Mutating a minibinder against a pyridoxamine 5'-phosphate oxidase domain

The site posed a problem of mixed chemistry. Tyrosine and tryptophan rings lay among lysine, arginine and glutamate side chains, so a binder had to cover aromatic surface while accommodating the charges beside it. The target was a pyridoxamine 5'-phosphate oxidase N-terminal domain-containing protein from Bacillota, and the binder was a helical design of 70 residues.

Target sequence: MKSLDYTEMKAKIIERLKEQKNIVLATCENRKVTARTVYCTSNELKIYFMTSKAYEKYKQIIKNPLVAMCFNNVQIQGRAVILGHPSSDENKEILERCEYLDKEFMYWAKYKNTVLIEVDITEVECWNNNGREYIDVLNKKSYRIG

Starting binder: GEAEVVERIKNLIVQILGESIPYRQISAATTKEGAVALARRQVDEMKAAGDPALNSFSGEEFLRDLEKAN

This is the structural model for those sequences.
């Protein structure tokens, strides 16, 4: 296990997130795991998506905020925060700081049962030909294994 | 261009119907007509099943918005 520069590794993951719009989200409640792709934006190490209160992912998140996300060779652990409706003044400001905010992302905002979800990233693993790179966001450490 | 319009439509389908349609089917669509047909089939199935998600958005408005995308 080799230590890596946390600041450099954090910046690399943020760059990967800027370009990734569709991410698999796994949610879990009472030992039942479900997964689906969500349409996302991001700001730094926070990932945002909208959903309906009628959907399974919301019902699971309200009881267990711990989630996993993945795309390509990136695996993410995070904690979901329910921010309420995306049209509130506070949430509009949050979304304006995100990497992009297009009409497709905002489509849900016109419906009343919509909620904005923030995923606060806690751990990231990247798998590549040279080994596994790990980012511990909570402790601000990074490692390479292999 | 037309490829960009198709991608916008697919992203809307992921956001609104992604819980109901496997992502692989959405991702595989290459035309606007194909993507809209996929969404229409799913909305029709949700109506027939009385899916409560239809209380959270208008299926007919969504389909019209997809058809009008350019």
């Amino acid at each position: 296990m080799k230590s890596l520069d946390y600041t450099e590794m954090k910046a690399k993951i943020i760059e990967r997130l800027k370009e990734q719009k569709n991410i698999v989200l796994a949610t879990c409640e009472n030992r039942k795991v479900t997964a689906r792709t969500v349409y996302c934006t991001s700001n730094e190490l926070k990932i945002y998506f909208m959903t309906s209160k009628a959907y399974e992912k919301y019902k699971q998140i309200i009881k267990n905020p711990l989630v996993a996300m993945c795309f390509n060779n990136v695996q993410i652990q995070g904690r979901a925060v329910i921010l309420g409706h995306p049209s509130s003044d506070e949430n509009k400001e949050i979304l304006e700081r995100c990497e992009y905010l297009d009409k497709e992302f905002m489509y849900w905002a016109k419906y009343k049962n919509t909620v904005l979800i923030e995923v606060d990233i806690t751990e990231v693993e990247c798998w590549n030909n040279n080994g596994r790179e790990y980012i511990d966001v909570l402790n601000k450490k990074s490692y390479r294994i292999g | 261009g037309e490829a960009e319009v198709v991608e916008r439509i697919k992203n809307l389908i992921v956001q609104i119907l992604g819980e109901s349609i496997p992502y692989r089917q959405i991702s595989a669509a290459t035309t606007k007509e194909g993507a809209v047909a996929l969404a229409r089939r799913q909305v029709d199935e949700m109506k027939a099943a009385g899916d409560p998600a239809l209380n959270s958005f208008s299926g007919e408005e969504f389909l019209r918005d997809l058809e009008k995308a350019n």

All structures and effects on binding were computed rather than measured, and may be mistaken. Each mutant was made from and compared with the reference, the best design up to that point. Mutations were always in the binder.

The first mutant, R8V, replaced a helix 1 arginine that lay against target E104 and formed a salt bridge with it. The mutation was predicted to be neutral, and the starting design remained the reference. Valine still touched E104 without pairing with its charge, which suggested that the salt bridge contributed little.

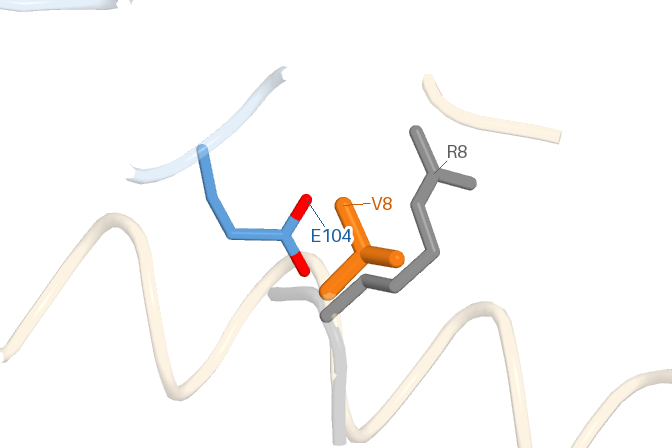
R8V beside target E104, with the old side chain in gray, the new one in orange and target residues in blue. In every panel, a dashed line is a polar contact in that particular model; the description keeps to bonds found in a majority of the models.

I16L, Y23F and S58D came together. Binder I16, in helix 1, rested on target Y107 and W108, with a backbone hydrogen bond to Y55. Binder Y23, in helix 2, met target N22 and T37, while loop residue S58 grazed target Y111. No appreciable change was predicted, and the set was not kept. The new residues made the same contacts as the old, as might be expected of mostly conservative swaps, although binder Q15 and F57 lost touch with target W108.

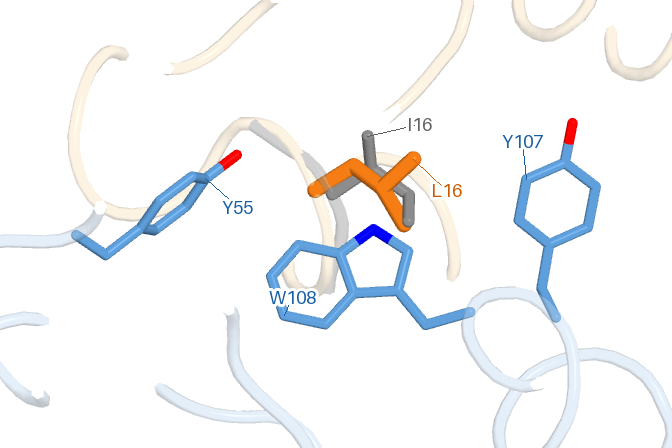
I16L with target Y55, Y107 and W108.

E19D shortened a helix 1 glutamate that touched target Y55, formed salt bridges with R36 and K57, and hydrogen-bonded to the backbone of E56 and K57. The result was a predicted gain, and this mutant became the reference. Aspartate stayed against target R36 and Y55 and kept the K57 salt bridge, but lost the other polar links. The contacts did not explain the gain; possibly the shorter acid fitted this basic patch with less strain.

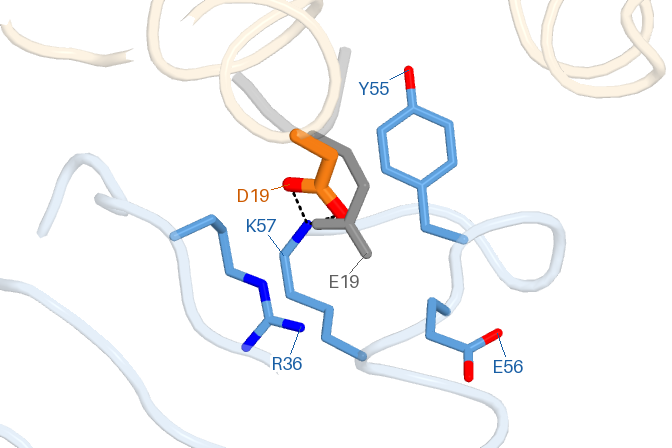
E19D with target R36, Y55, E56 and K57.

The next mutant combined R8I, L12V, I16R and E61W. In helix 1, R8 paired with target E104, L12 lay on target E104 and Y107, and I16 covered target Y107 and W108. From helix 5, E61 made a salt bridge to target K110 and a hydrogen bond to Y111. A large loss was predicted, and the reference stood. The binder could not be placed reliably, so no new contacts could be read. Putting a charge against the rings or removing the partner of K110 might have hurt, but neither was isolated.

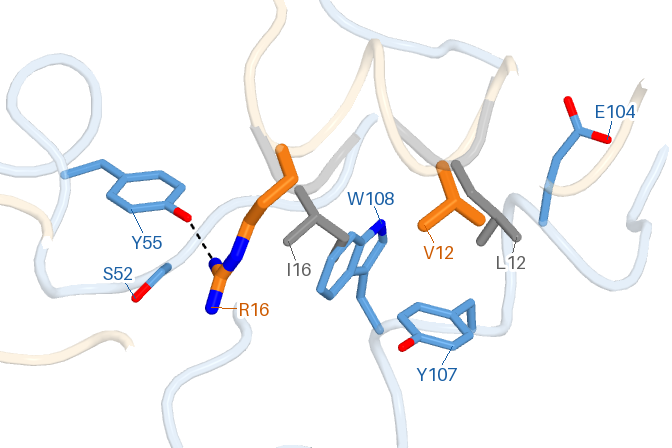
I16R and L12V with target S52, Y55, E104, Y107 and W108.

L12N, V14T, S56I and S58W followed. Binder L12 touched target E104 and Y107, and V14 faced the target strand around T37 and V38. Binder S56, in helix 4, hydrogen-bonded to target S52 and leaned on W108, while S58 skirted target Y111. The combination was predicted to be strongly deleterious and was dropped. Its binding geometry was uncertain. A more polar helix 1 face and added bulk at positions 56 and 58 were both plausible causes.

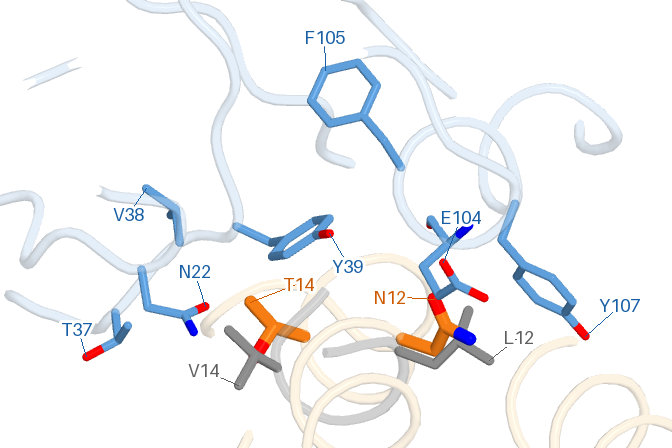
V14T and L12N, laid onto the reference pose, with target N22, T37, V38, Y39, E104, F105 and Y107.

E61P changed only the helix 5 glutamate linked to target K110 and Y111. It gave a predicted loss and was not retained. Proline made neither link and merely brushed target Y107. The missing polar contacts probably mattered, though proline could also have disturbed the helix.

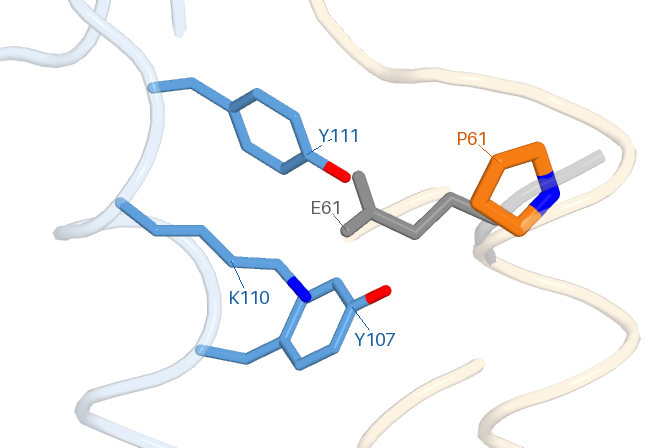
E61P with target Y107, K110 and Y111.

N11I, Y23T, N55S and F62V were spread across the interface. Binder N11, in helix 1, hydrogen-bonded to target N22 and touched Y39 and E104. Binder Y23 lay on target N22 and T37, N55 just reached target N113, and F62 in helix 5 sat against target Y107. The predicted loss was large, leaving the reference unchanged. No dependable arrangement of the complex emerged. Trimming both aromatic side chains and removing an amide may have cost packing and hydrogen bonding together.

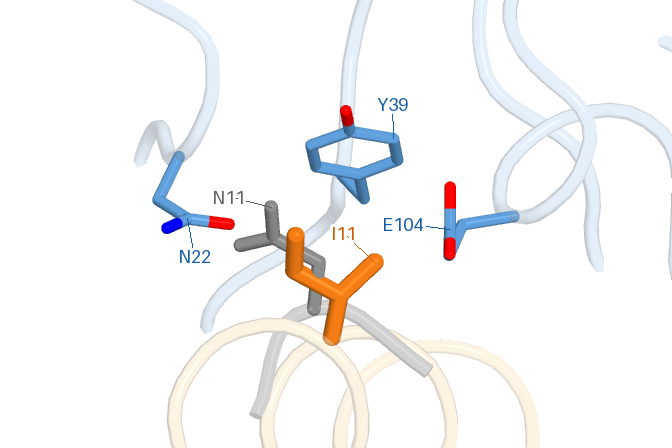
N11I with target N22, Y39 and E104.

Among E2R, I16M, S20Y and A35L, only I16M altered a residue in steady contact with the target, at Y55, Y107 and W108. Positions 2 and 20 were in helix 1, and position 35 was in helix 3. This mutant was predicted to be beneficial, and all four mutations entered the reference. Methionine preserved the isoleucine's contacts, and Y20 reached target Y55. Binder N11 switched its hydrogen bond from target N22 to Y39, R8 lost its salt bridge, and Q15 stopped packing against target F105. Better coverage of the rings by M16 or Y20 was a reasonable explanation, though credit could not be assigned.

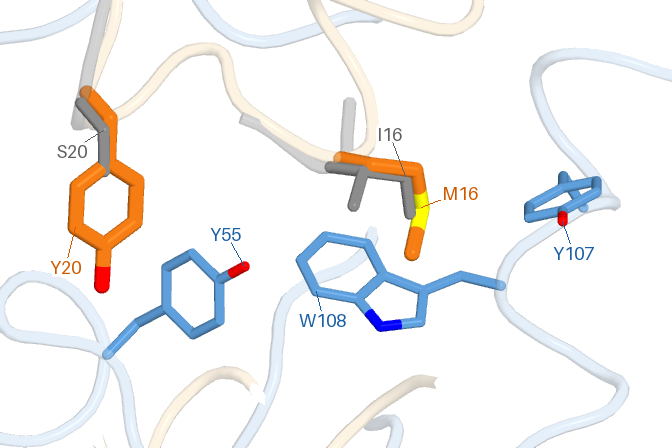
I16M and S20Y with target Y55, Y107 and W108.

N55E, F57Y and F62L were then introduced. Binder N55 lay at the fringe of target N113, loop residue F57 met target Y111, and F62 met target Y107. A gain was predicted, and the three were carried forward in a new reference. Y57 touched target W108 as well as Y111, whereas E55 and L62 behaved like their predecessors. Helix 1 gave up some contacts with target V38, Y55 and W108. The tyrosine's wider reach may have helped, but it was not tested alone.

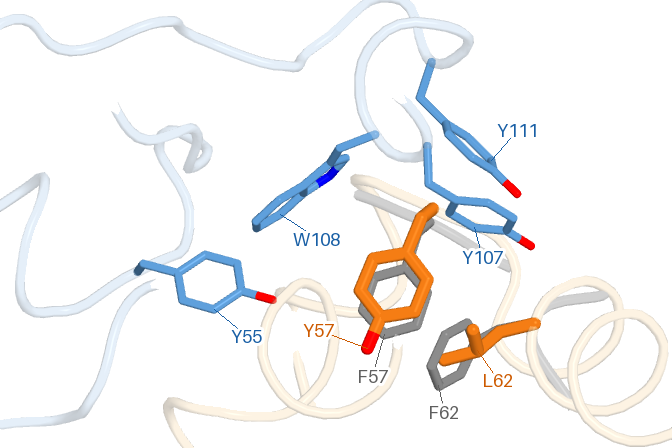
F57Y and F62L with target Y55, Y107, W108 and Y111.

Another mutant carried R8E, L12V, M16S and D65Q. The three helix 1 residues together covered target E104, Y107 and W108. Binder D65, in helix 5, lay against target Y107, hydrogen-bonded to it and paired with K110. The set was predicted to be severely deleterious and was discarded. Without a trustworthy model of the complex, the possible causes could not be separated: less nonpolar cover for the rings, a lost salt bridge, or repulsion between binder E8 and target E104.

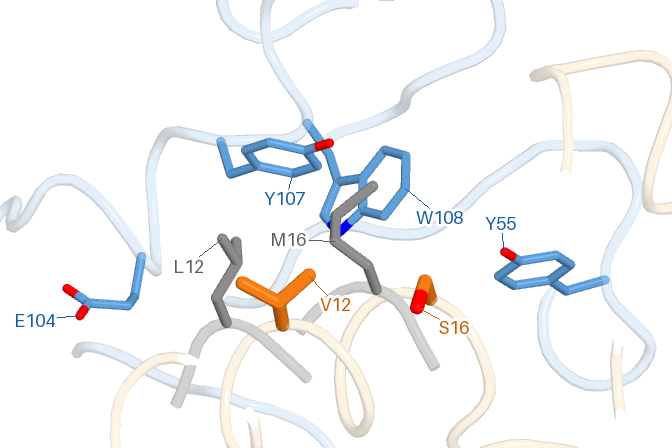
M16S and L12V with target Y55, E104, Y107 and W108.

E61A removed the carboxylate that engaged target K110 and Y111. It was predicted to be deleterious, so E61 stayed. Alanine made only glancing contact with target Y107 and Y111, and new contacts from binder Q15 and S56 did not compensate. Because alanine suits helices, this result pointed to the missing acid as a cause shared with E61P.

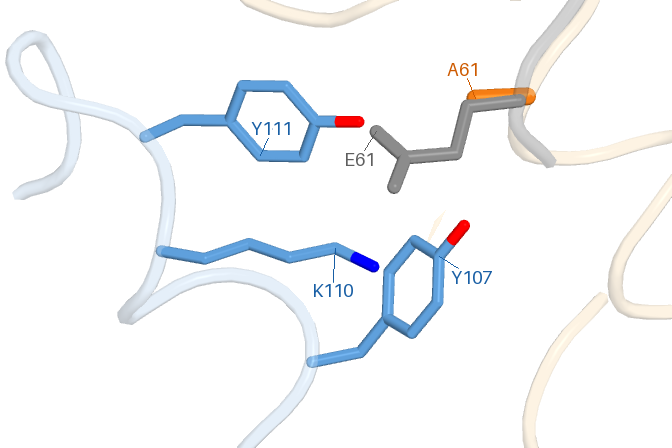
E61A with target Y107, K110 and Y111.

S58D, now on its own, altered the loop serine at the edge of target Y111. Neither gain nor loss was predicted, and the reference kept serine. Aspartate made fuller contact with the ring, apparently too peripheral an interaction to matter.

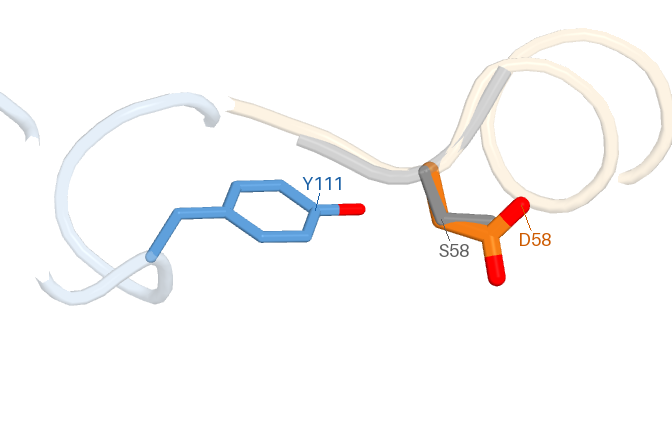
S58D beside target Y111.

M16G deleted the side chain lying across target Y107 and W108. This brought a large predicted loss, and methionine was retained. Glycine made a backbone hydrogen bond to target Y55 but could not pack against the rings, and neighboring helix 1 contacts rearranged. Nonpolar bulk appeared important here, although glycine may also have loosened the helix.

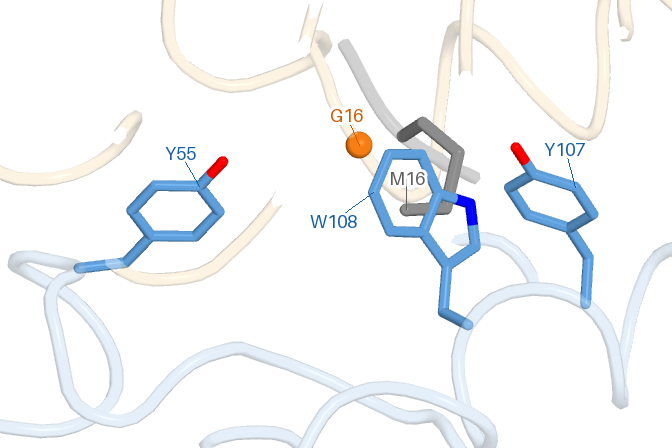
M16G with target Y55, Y107 and W108.

R8N replaced an arginine that by now touched target E104 without a salt bridge. The mutation was predicted to be neutral and was not adopted. Asparagine maintained the contact, while binder Q15 lost its hydrogen bond to the E104 backbone. As with valine, position 8 seemed not to need a positive charge.

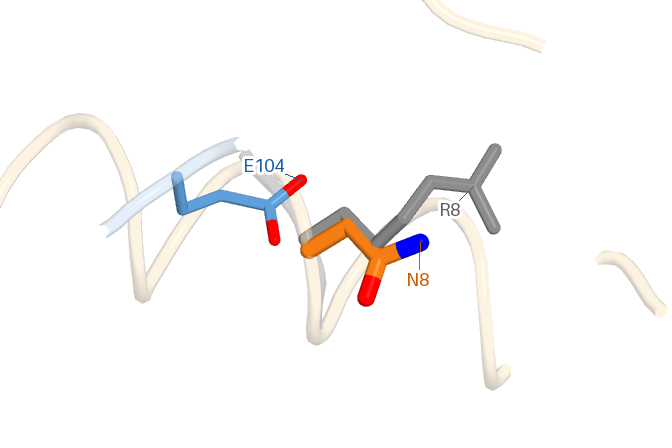
R8N beside target E104.

D19R reversed the charge of an aspartate that, in this reference, lay against target R36 and Y55 and formed salt bridges with both R36 and K57. The mutant was predicted to be strongly deleterious and was set aside. Arginine found no lasting contact with the target, most likely because the basic patch repelled it.

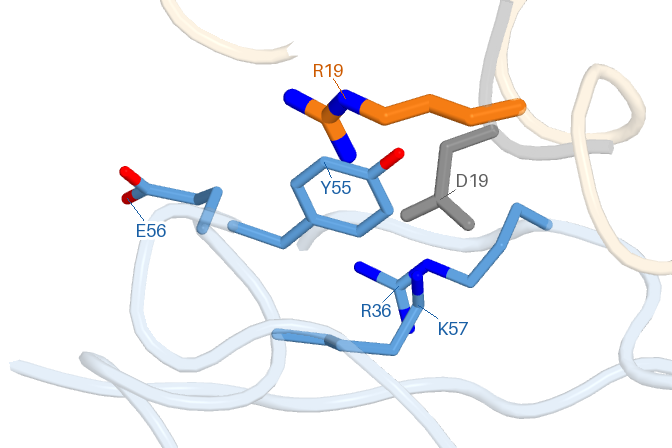
D19R with target R36, Y55, E56 and K57.

D19E restored the starting glutamate at the same position, between target R36, Y55 and K57. The predicted loss was large, and aspartate stayed. Glutamate held on to Y55 and K57 but not R36, and binder Q15 lost its hydrogen bond to the backbone of target E104. Glutamate had reached R36 in the starting design and was disfavored there too, so side-chain length and fit seemed a better explanation than that salt bridge alone.

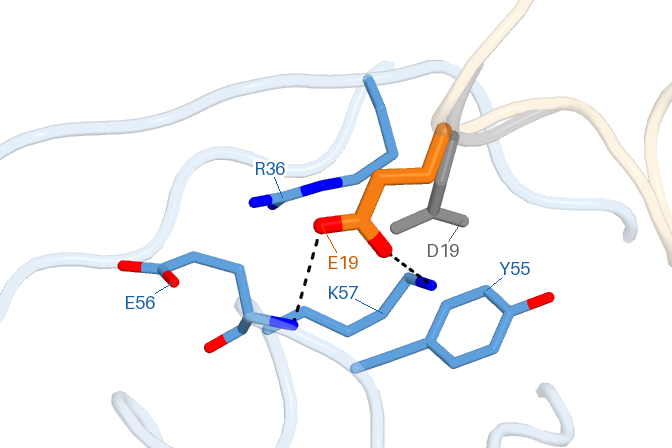
D19E with target R36, Y55, E56 and K57.

S56F put a ring in place of a helix 4 serine that lightly touched target S52, Y55, W108 and Y111. A large predicted loss left the reference as it was. Phenylalanine settled against target A54 and N113, and helix 1 gained some contacts, but binder D19 lost its salt bridge to target R36. The ring may have been too big for the space and shifted the binder.

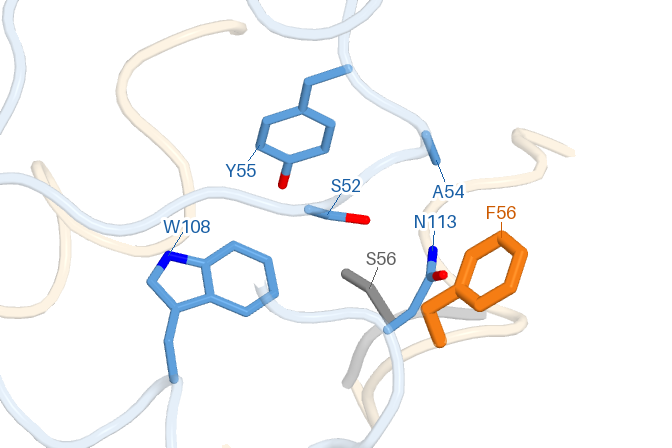
S56F with target S52, A54, Y55, W108 and N113.

V6A, M16L, A29L and L62F were made together. Binder V6 in helix 1 and A29 in a loop had no persistent target contacts, M16 covered target Y107 and W108, and L62 touched target Y107. The mutant was predicted to be deleterious and was not kept. L16 and F62 met the same rings, and a few contacts were added, while binder Y23 lost a hydrogen bond to target N22. These differences did not clearly account for the loss or single out a mutation.

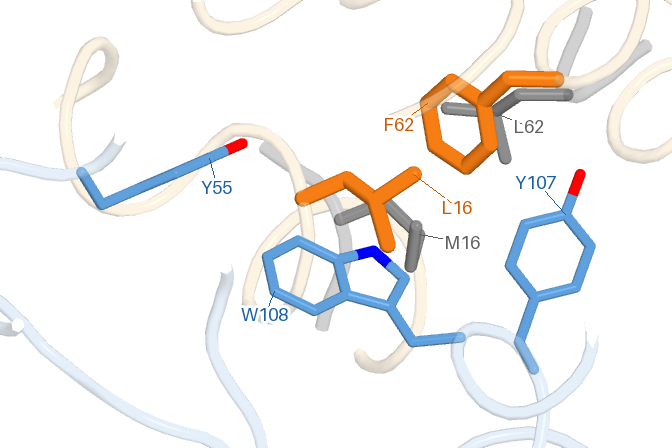
M16L and L62F with target Y55, Y107 and W108.

The best design overall carried E2R, I16M, E19D, S20Y, A35L, N55E, F57Y and F62L. It showed a large predicted gain over the start, and its interface was modelled with confidence.

Final binder: GRAEVVERIKNLIVQMLGDYIPYRQISAATTKEGLVALARRQVDEMKAAGDPALESYSGEELLRDLEKAN

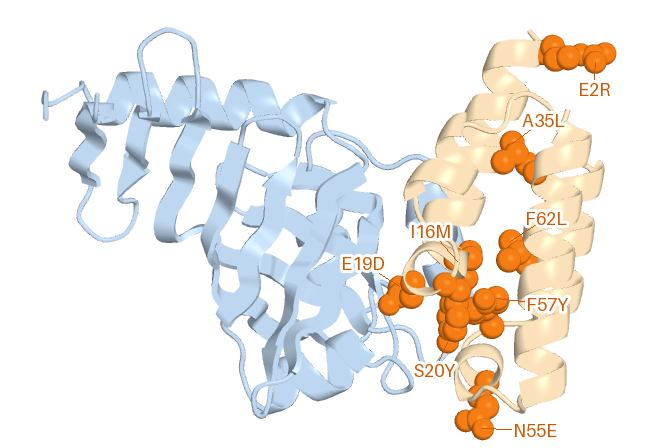
The whole final complex, with the target in pale blue, the binder in pale orange and side chains that differ from the start as orange spheres.

Taken together, the predictions favored a binder that covered the target's aromatic rings and placed acids at the positive charges on either side. The clearest evidence came from single mutations. Position 19 did best with a short acid facing target R36 and K57, position 61 with glutamate for target K110 and Y111, and position 16 with a sizeable nonpolar side chain, such as methionine, over target Y107 and W108.

Support for the rest came only from combined mutations or modelled contacts. Binder L12, L62 and D65 gathered around target Y107, with D65 also pairing with target K110, and binder Y57 spanned target W108 and Y111. Binder N11, V14 and Q15 met target Y39, Q15 hydrogen-bonded to the target backbone at E104 and F105, and binder Y23 lay on target N22 and T37. Positions 8 and 58 tolerated the single mutations tried. The predictions argued against lengthening the acid at 19 or reversing its charge, removing the acid at 61, stripping the side chain from 16, or putting a bulky ring in place of the small serine at 56.